Sequence edits in a minibinder against L-rhamnose mutarotase

The starting design is a helical minibinder of 80 residues that lays its second and third helices against L-rhamnose mutarotase from Actinomycetes. All structures and outcomes here are computed predictions, and none has been measured.

Target sequence: MVQRYGMLIRLRPERREEYLRLHAAVWPAVERTLREANIRNFSIFLHDDLLFGYYEYVGEDHDADQARIAADPETQRWWKLTDPCQESLSPREGGAWWTPMEEVWHLAPESLVDEEAP

Starting binder sequence: SAAADELSEEEQEEARELIRRLERLILRALRASKGDEEKSDFFYYALRLLHQIAYQFNKRPERSAFRGLRYILEIVREAQ

This is the structural model for those sequences.
């Protein structure tokens, strides 16, 4: 079963160009780790200073896969570049880095059952 | 059902205590890793993940949080 995740973080305006430059060429090792953690269709959208992340998860244990991502040294090196460009919407210590969003509606895919030609 | 993941007050307190224990463990490991960049990075991002899970739990206490918290404990112990 595919699970969907939406999340928000703020983009620091003074770091916008650097953020966009980084994401024009995400490191292959980072992409591989995400795919191995069962993440699919991961997009980050930008409006004003707000980054909206969306991905689909096709694994069996999301928290375990999140921990695998967080433990990867290349991903940690990547985050050391992107973290200074971002600012949590929950600024106090112990807050979430990316703010999770509630899914309020989802249109299911069309049936995959083939139709016979008339 | 809507109640399938609801936690009793006792279970919620168990999760909060586990979060507090993990935070103390990770912070101690982080301090002990001073001078070892790879270990420090590992414990820093483990702590960030713990805070992410705790935030979600405070918004919506769910039984699935226990699995995530126990997995963090396992990987932190292996890295020490």
């Amino acid at each position: 079963m595919v699970q969907r995740y939406g999340m928000l973080i703020r983009l620091r305006p003074e770091r916008r160009e650097e953020y966009l430059r980084l994401h024009a060429a995400v490191w292959p090792a980072v992409e591989r780790t995400l795919r191995e953690a069962n993440i699919r269709n991961f997009s980050i959208f930008l409006h004003d200073d707000l980054l909206f992340g969306y991905y689909e998860y096709v694994g069996e244990d999301h928290d375990a896969d999140q921990a695998r991502i967080a433990a990867d040294p290349e991903t940690q090196r990547w985050w050391k570049l992107t973290d200074p460009c971002q600012e949590s919407l929950s600024p106090r210590e112990g807050g979430a880095w990316w703010t999770p969003m509630e899914e309020v509606w989802h249109l299911a895919p069309e049936s995959l059952v083939d139709e016979e030609a008339p | 059902s809507a109640a399938a993941d609801e936690l009793s007050e006792e279970e919620q307190e168990e999760a909060r205590e586990l979060i507090r224990r993990l935070e103390r463990l990770i912070l101690r490991a982080l301090r002990a890793s001073k001078g070892d960049e790879e270990k420090s990075d590992f414990f820093y991002y483990a702590l960030r993940l713990l805070h992410q899970i705790a935030y979600q739990f405070n918004k919506r206490p769910e039984r699935s949080a226990f699995r995530g918290l126990r997995y963090i404990l396992e990987i932190v112990r292996e890295a020490q």

Helix 2 supplies most of the interface. At one end, binder E37 and D41 form salt bridges with target K80, and binder E38 pairs with target R77. In the middle, binder Y45 lies against target Q76 and W79 and hydrogen bonds to D83, while binder R48 pairs with that same aspartate and rests on target W97. Nearby, binder F42 meets target A71, and binder L49 covers target Q66 and A67.

Farther along, binder H51, Q52, Y55 and Q56 follow the target's loop and strand from G94 to P100. From helix 3, binder R67 pairs with target D61, and binder Y71 sits over target A64 and A67. Each mutant is made from the best design so far, the parent sequence, and is compared with it.

1. The Y45F/Y55K/I75V mutant is predicted to bind far worse and is dropped. In the parent sequence, binder Y45 offers its hydroxyl to target D83, binder Y55 lies on target A96 and P100, and binder I75 just grazes target A67. The edits remove the hydroxyl, exchange a ring for a charged chain, and shorten the isoleucine. The mutant has no reliable placement on the target, so there are no new contacts to read, and this result alone cannot apportion the loss.

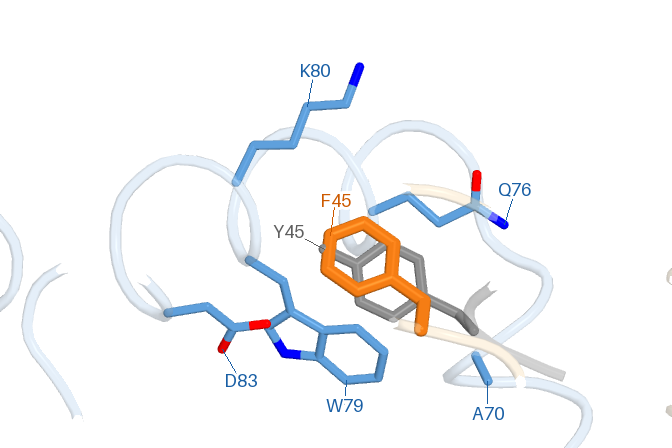
Binder edit Y45F near target Q76, W79 and D83, with the old side chain in gray, the new one in orange and target residues in blue. Only one of the repeated predictions is pictured each time, with dashes for its possible hydrogen bonds; the description keeps to bonds found in a majority of the models.

2. In the Y71V mutant, the binder's predicted hold on the target is stronger, and the edit is carried forward. The tyrosine on helix 3 spans target A64 and A67, whereas valine keeps only A64. These alanines present a helical surface with little more than methyl groups on it. A compact hydrophobic side chain may sit there more comfortably than a large ring, although the contacts themselves show no obvious gain.

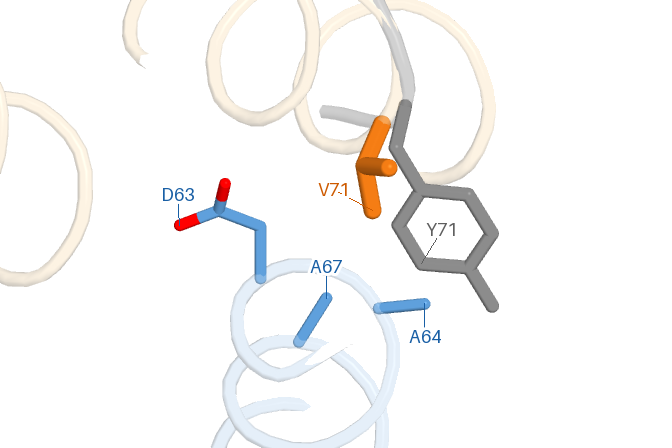
Binder edit Y71V beside target D63, A64 and A67.

3. For the binder carrying Y55K, the modelled association is strongly disfavored relative to the parent sequence. The tyrosine ring lies against target A96 and P100, and with lysine in its place no dependable complex emerges. Aromatic rings pair well with proline, and a flexible, charged chain probably cannot supply the same flat face. This edit is damaging enough by itself that it could account for the first mutant's result, though that does not clear the other two edits.

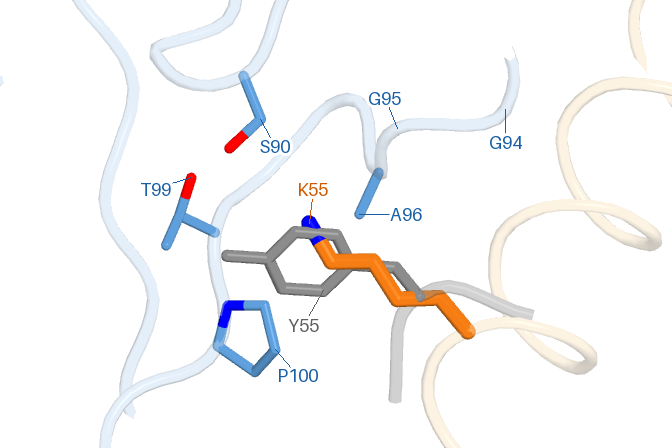
Binder edit Y55K with target G94, G95, A96, T99 and P100.

4. In the F42A/L49P mutant, the computed interaction is strengthened, and both edits enter the parent sequence. Binder position 42 gives up target A71 and now only brushes Q76, while position 49 shifts from target Q66 and A67 to A67 and A70. Elsewhere, binder R48, I53 and I75 gain packing against target W79, D63 and A71, respectively. In exchange, binder Y45 loses its hydrogen bond to target D83, and binder D41 and Q52 lose their packing against target K80 and A96. Proline is usually costly inside a helix, so the result is surprising. The smaller side chains may let the helices settle differently, but neither edit can be credited alone.

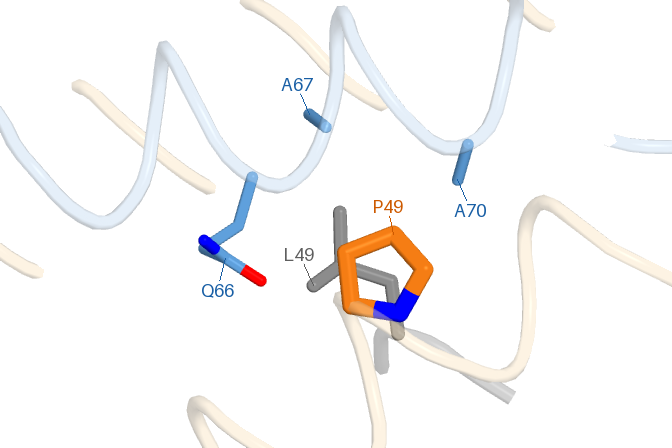
Binder edit L49P opposite target Q66, A67 and A70.

5. With P49F/H51K, predicted binding deteriorates sharply relative to the parent sequence. The phenylalanine reaches target D63, Q66 and A67, and the lysine leaves the histidine's contact with target G94 for a glancing one with G95. Binder Y45 recovers its hydrogen bond and binder V71 reaches target A67, but binder R48 comes off target W79 and binder I53 off target D63. A bulky ring at 49 may prop the helices apart, though the lysine could also be responsible.

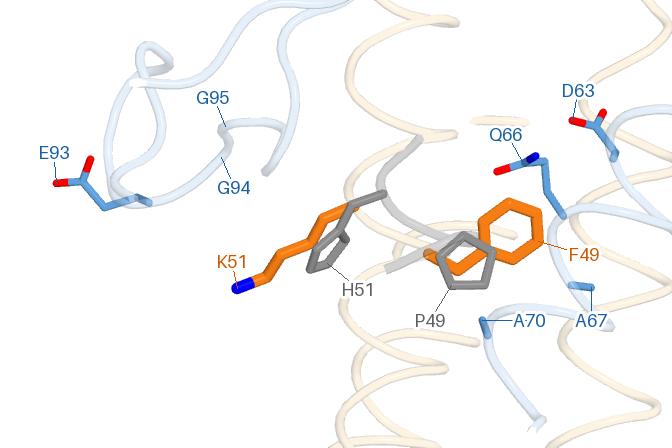
Binder edits P49F/H51K with target D63, Q66, A67, G94 and G95.

6. The K34P/H51Y/S64Q mutant is expected to bind much worse, so it is set aside. Binder position 34 lies in a loop and makes no lasting target contact as either residue. Tyrosine at 51 keeps the contact with target G94, and glutamine at 64, also in a loop, turns a faint approach to target D61 into packing and a hydrogen bond. The contacts therefore do not explain the loss. Proline might strain the loop leading into helix 2, but that is conjecture.

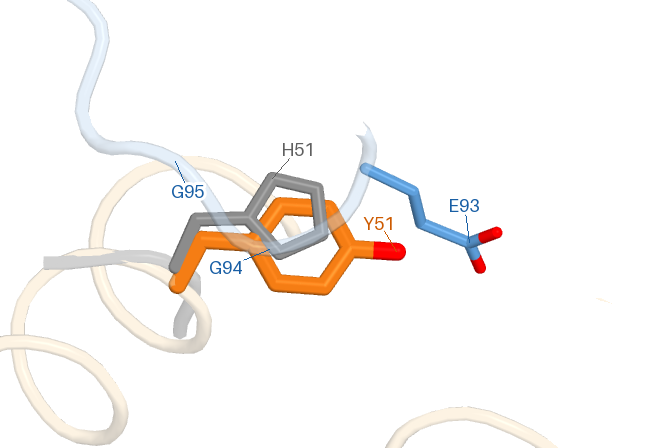
Binder edit H51Y next to target E93, G94 and G95.

7. In the H51M/R67L mutant, the binder's modelled grip is far weaker. The parent sequence has binder H51 against target G94 and binder R67 in a salt bridge with target D61, while the mutant's position on the target is uncertain. Leucine cannot pair with an aspartate, which makes the lost charge a reasonable suspect. Methionine arrives at the same time, however, and its share is unknown.

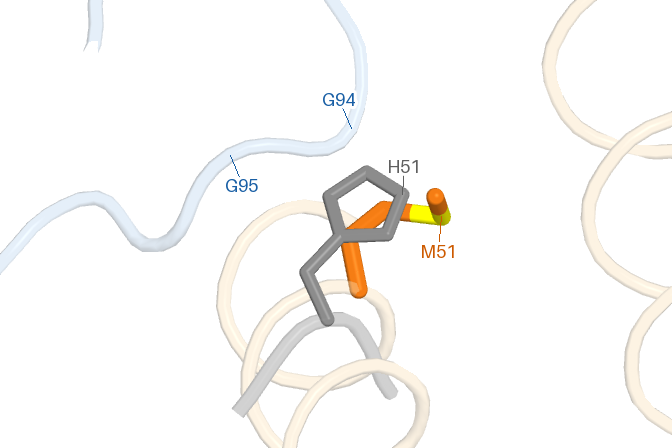
Binder edit H51M alongside target G94 and G95.

8. For the binder carrying P49D, the predicted association is about on par with the parent sequence, which keeps its proline. Aspartate retains target A70 but not A67. Binder D41, Y45 and Q52 regain the contacts they lost in the fourth mutant, and binder R48 loses target W79. These changes may roughly cancel. Since a short, charged residue does about as well, position 49 appears to need neither the proline ring nor a hydrophobic side chain.

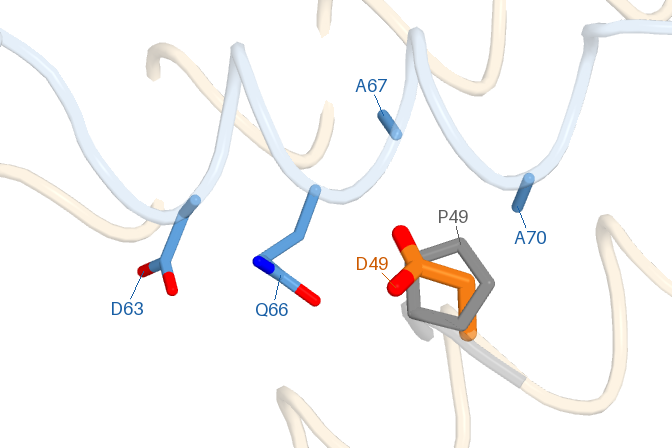
Binder edit P49D facing target D63, Q66, A67 and A70.

9. In the H51D mutant, the computed interaction is essentially preserved, and the parent sequence stays as it is. Aspartate gives up the histidine's packing against target G94 and only skims G95, so that contact seems to be worth little. This turns some suspicion toward the companion edits in the fifth, sixth and seventh mutants. Still, tolerance of a short acid does not establish tolerance of lysine, tyrosine or methionine.

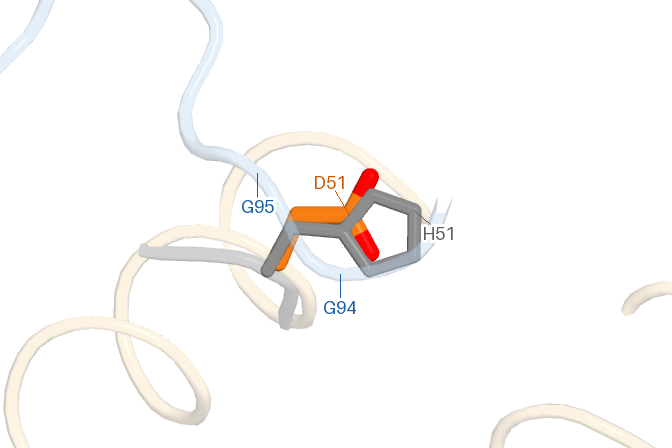
Binder edit H51D near target G94 and G95.

10. With R48Y/I53R, predicted binding falls far below that of the parent sequence. Binder R48 suits its site, pairing with target D83 while lying against W79 and W97, and binder I53 rests on target D63. Tyrosine could in principle meet the tryptophans, but it has no charge for D83. Arginine at 53 might look like a partner for D63, yet the mutant finds no convincing pose. Either edit, or both, could be at fault.

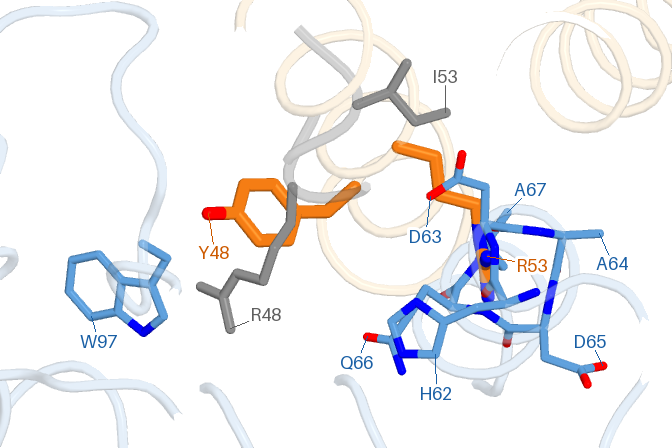
Binder edits R48Y/I53R, laid onto the pose of the parent sequence, with target D63, Q66, A67 and W97.

11. The P49A/R67K/I75N mutant is predicted to bind better and becomes the parent sequence. Alanine at 49 makes only light contact with target A67 and A70, but should suit a helix better than proline. Lysine at 67 keeps the positive charge and lies against target D61 and A64, without the arginine's salt bridge. Asparagine at 75 still meets target A71 and replaces packing against A67 with a hydrogen bond to its backbone. Binder D41 regains packing with target K80, binder Y45 bonds to target D83 again, and binder V71 picks up target A67, while binder R48 loses target W79. Any of the three edits could contribute to the gain.

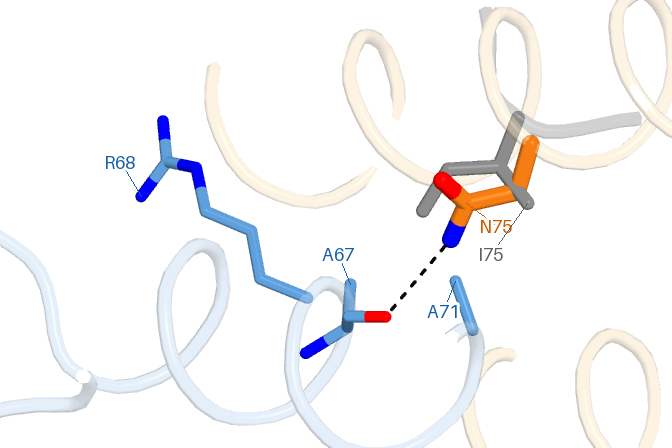
Binder edit I75N beside target A67, R68 and A71.

12. In the R48W/Q52I mutant, the binder's expected hold is much weaker. Binder Q52 no longer has a consistent target contact in the parent sequence, whereas binder R48 still pairs with target D83 and rests on W97. The mutant cannot be placed with any certainty. Loss of the arginine is the simpler explanation, although a branched hydrophobic residue at 52 could bring a penalty of its own.

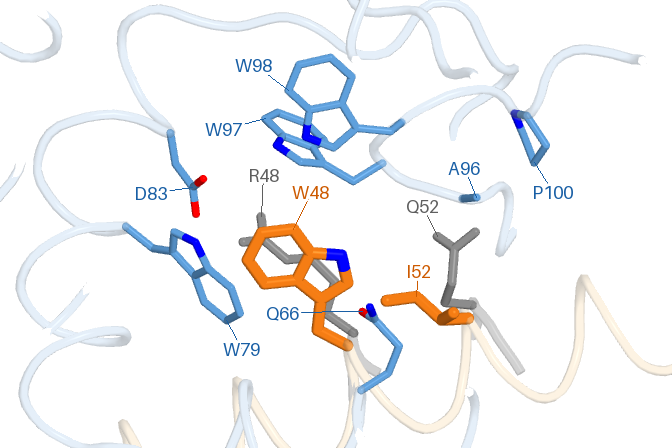
Binder edits R48W/Q52I among target W79, D83, A96, W97 and W98.

13. For the binder carrying E37D/Y45F, the modelled association is roughly level with the parent sequence, and neither edit is kept. The shorter acid at 37 no longer reaches target K80. Phenylalanine at 45 loses the hydrogen bond to target D83, but stays against Q76 and W79 and adds K80. Unless the edits offset each other, both the binder E37 salt bridge and the tyrosine hydroxyl look dispensable. That also makes Y45F a less likely cause of the first mutant's loss.

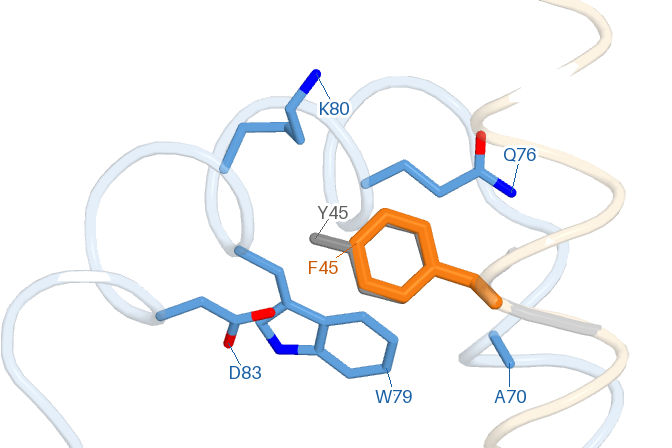
Binder edit Y45F with target Q76, W79, K80 and D83.

14. In the Y45Q/A49L mutant, the computed interaction is greatly weakened. Glutamine removes the ring that lies against target Q76 and W79, and leucine adds bulk where alanine just reaches target A67 and A70. No trustworthy pose results. Because the starting design accommodates leucine at 49, and phenylalanine is tolerated at 45 in the preceding mutant, the missing ring is the likelier cause. Leucine may nonetheless fit less well in the present sequence.

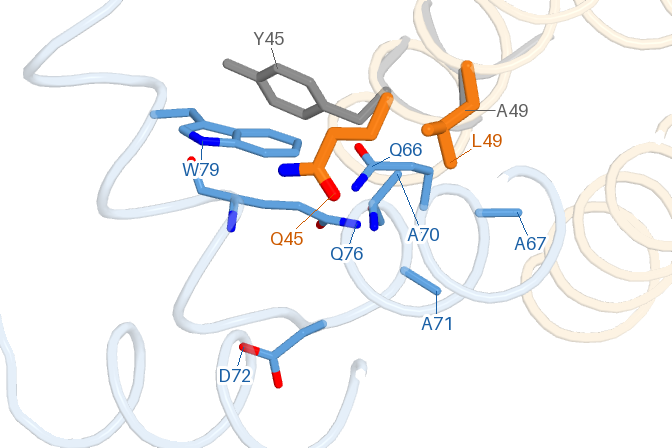
Binder edits Y45Q/A49L, laid onto the pose of the parent sequence, with target A67, A70, Q76 and W79.

15. With R48W/V71A, predicted binding deteriorates severely. Tryptophan again removes the charge that pairs with target D83, and alanine trims a valine that now covers target A64, A67 and R68. The bound arrangement is too uncertain to interpret. A repeat loss with R48W and a different companion points toward the arginine, but leaves open whether alanine is too small at 71.

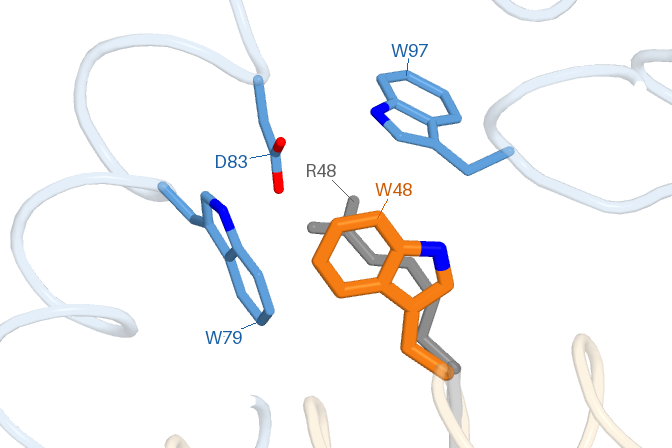
Binder edit R48W near target W79, D83 and W97.

16. The R48Y/Y55L mutant is predicted to bind far worse and is discarded. It gives up both the arginine at target D83 and W97 and the ring over target A96 and P100, and it has no well-defined pose. Leucine keeps position 55 hydrophobic, but with position 48 also changed, we cannot tell whether that would be enough.

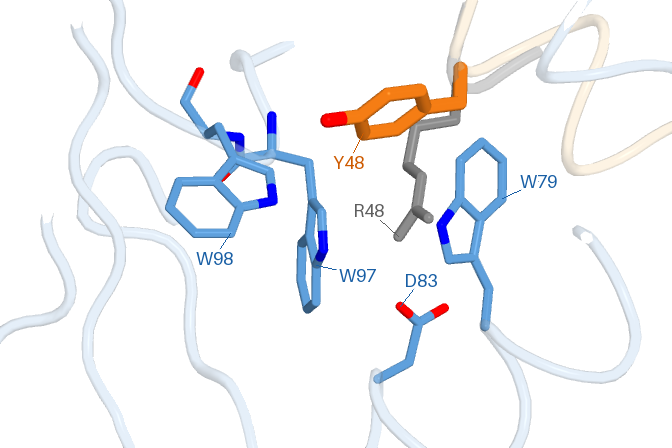
Binder edit R48Y, laid onto the pose of the parent sequence, with target W79, D83, W97 and W98.

The best design overall is the eleventh mutant, which differs from the start by F42A/L49A/R67K/Y71V/I75N. It is predicted to bind far better than the starting design, and its interface is modelled with confidence.

Final binder sequence: SAAADELSEEEQEEARELIRRLERLILRALRASKGDEEKSDAFYYALRALHQIAYQFNKRPERSAFKGLRVILENVREAQ

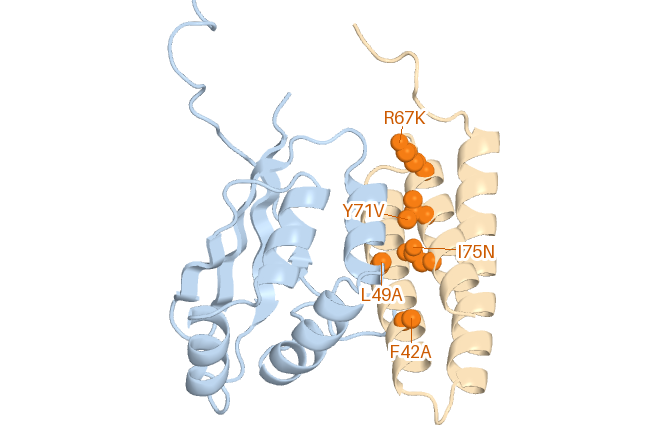
The whole final complex, with the target in pale blue, the binder in pale orange and the side chains that differ from the start as orange spheres.

Against this target, the predictions favor a helix 2 anchored by an aromatic ring at 45 against target Q76 and W79, an arginine at 48 against target D83 and W97, and a tyrosine at 55 over target A96 and P100. The evidence is most direct for 55, since the other two are only ever changed alongside other edits. Binder acids at 37, 38 and 41 complement target R77 and K80, although the salt bridge from 37 appears optional, as does the packing of binder H51.

Along the target's alanine-rich helix from A64 to A71, the predictions favor modest side chains on the binder: valine at 71 and, in combination, alanines at 42 and 49, an asparagine at 75 that can bond to the backbone, and a lysine at 67 near target D61. They argue against lysine at 55 and, less directly, against an aromatic replacement for R48, loss of the ring at 45, or a bulky residue at 49.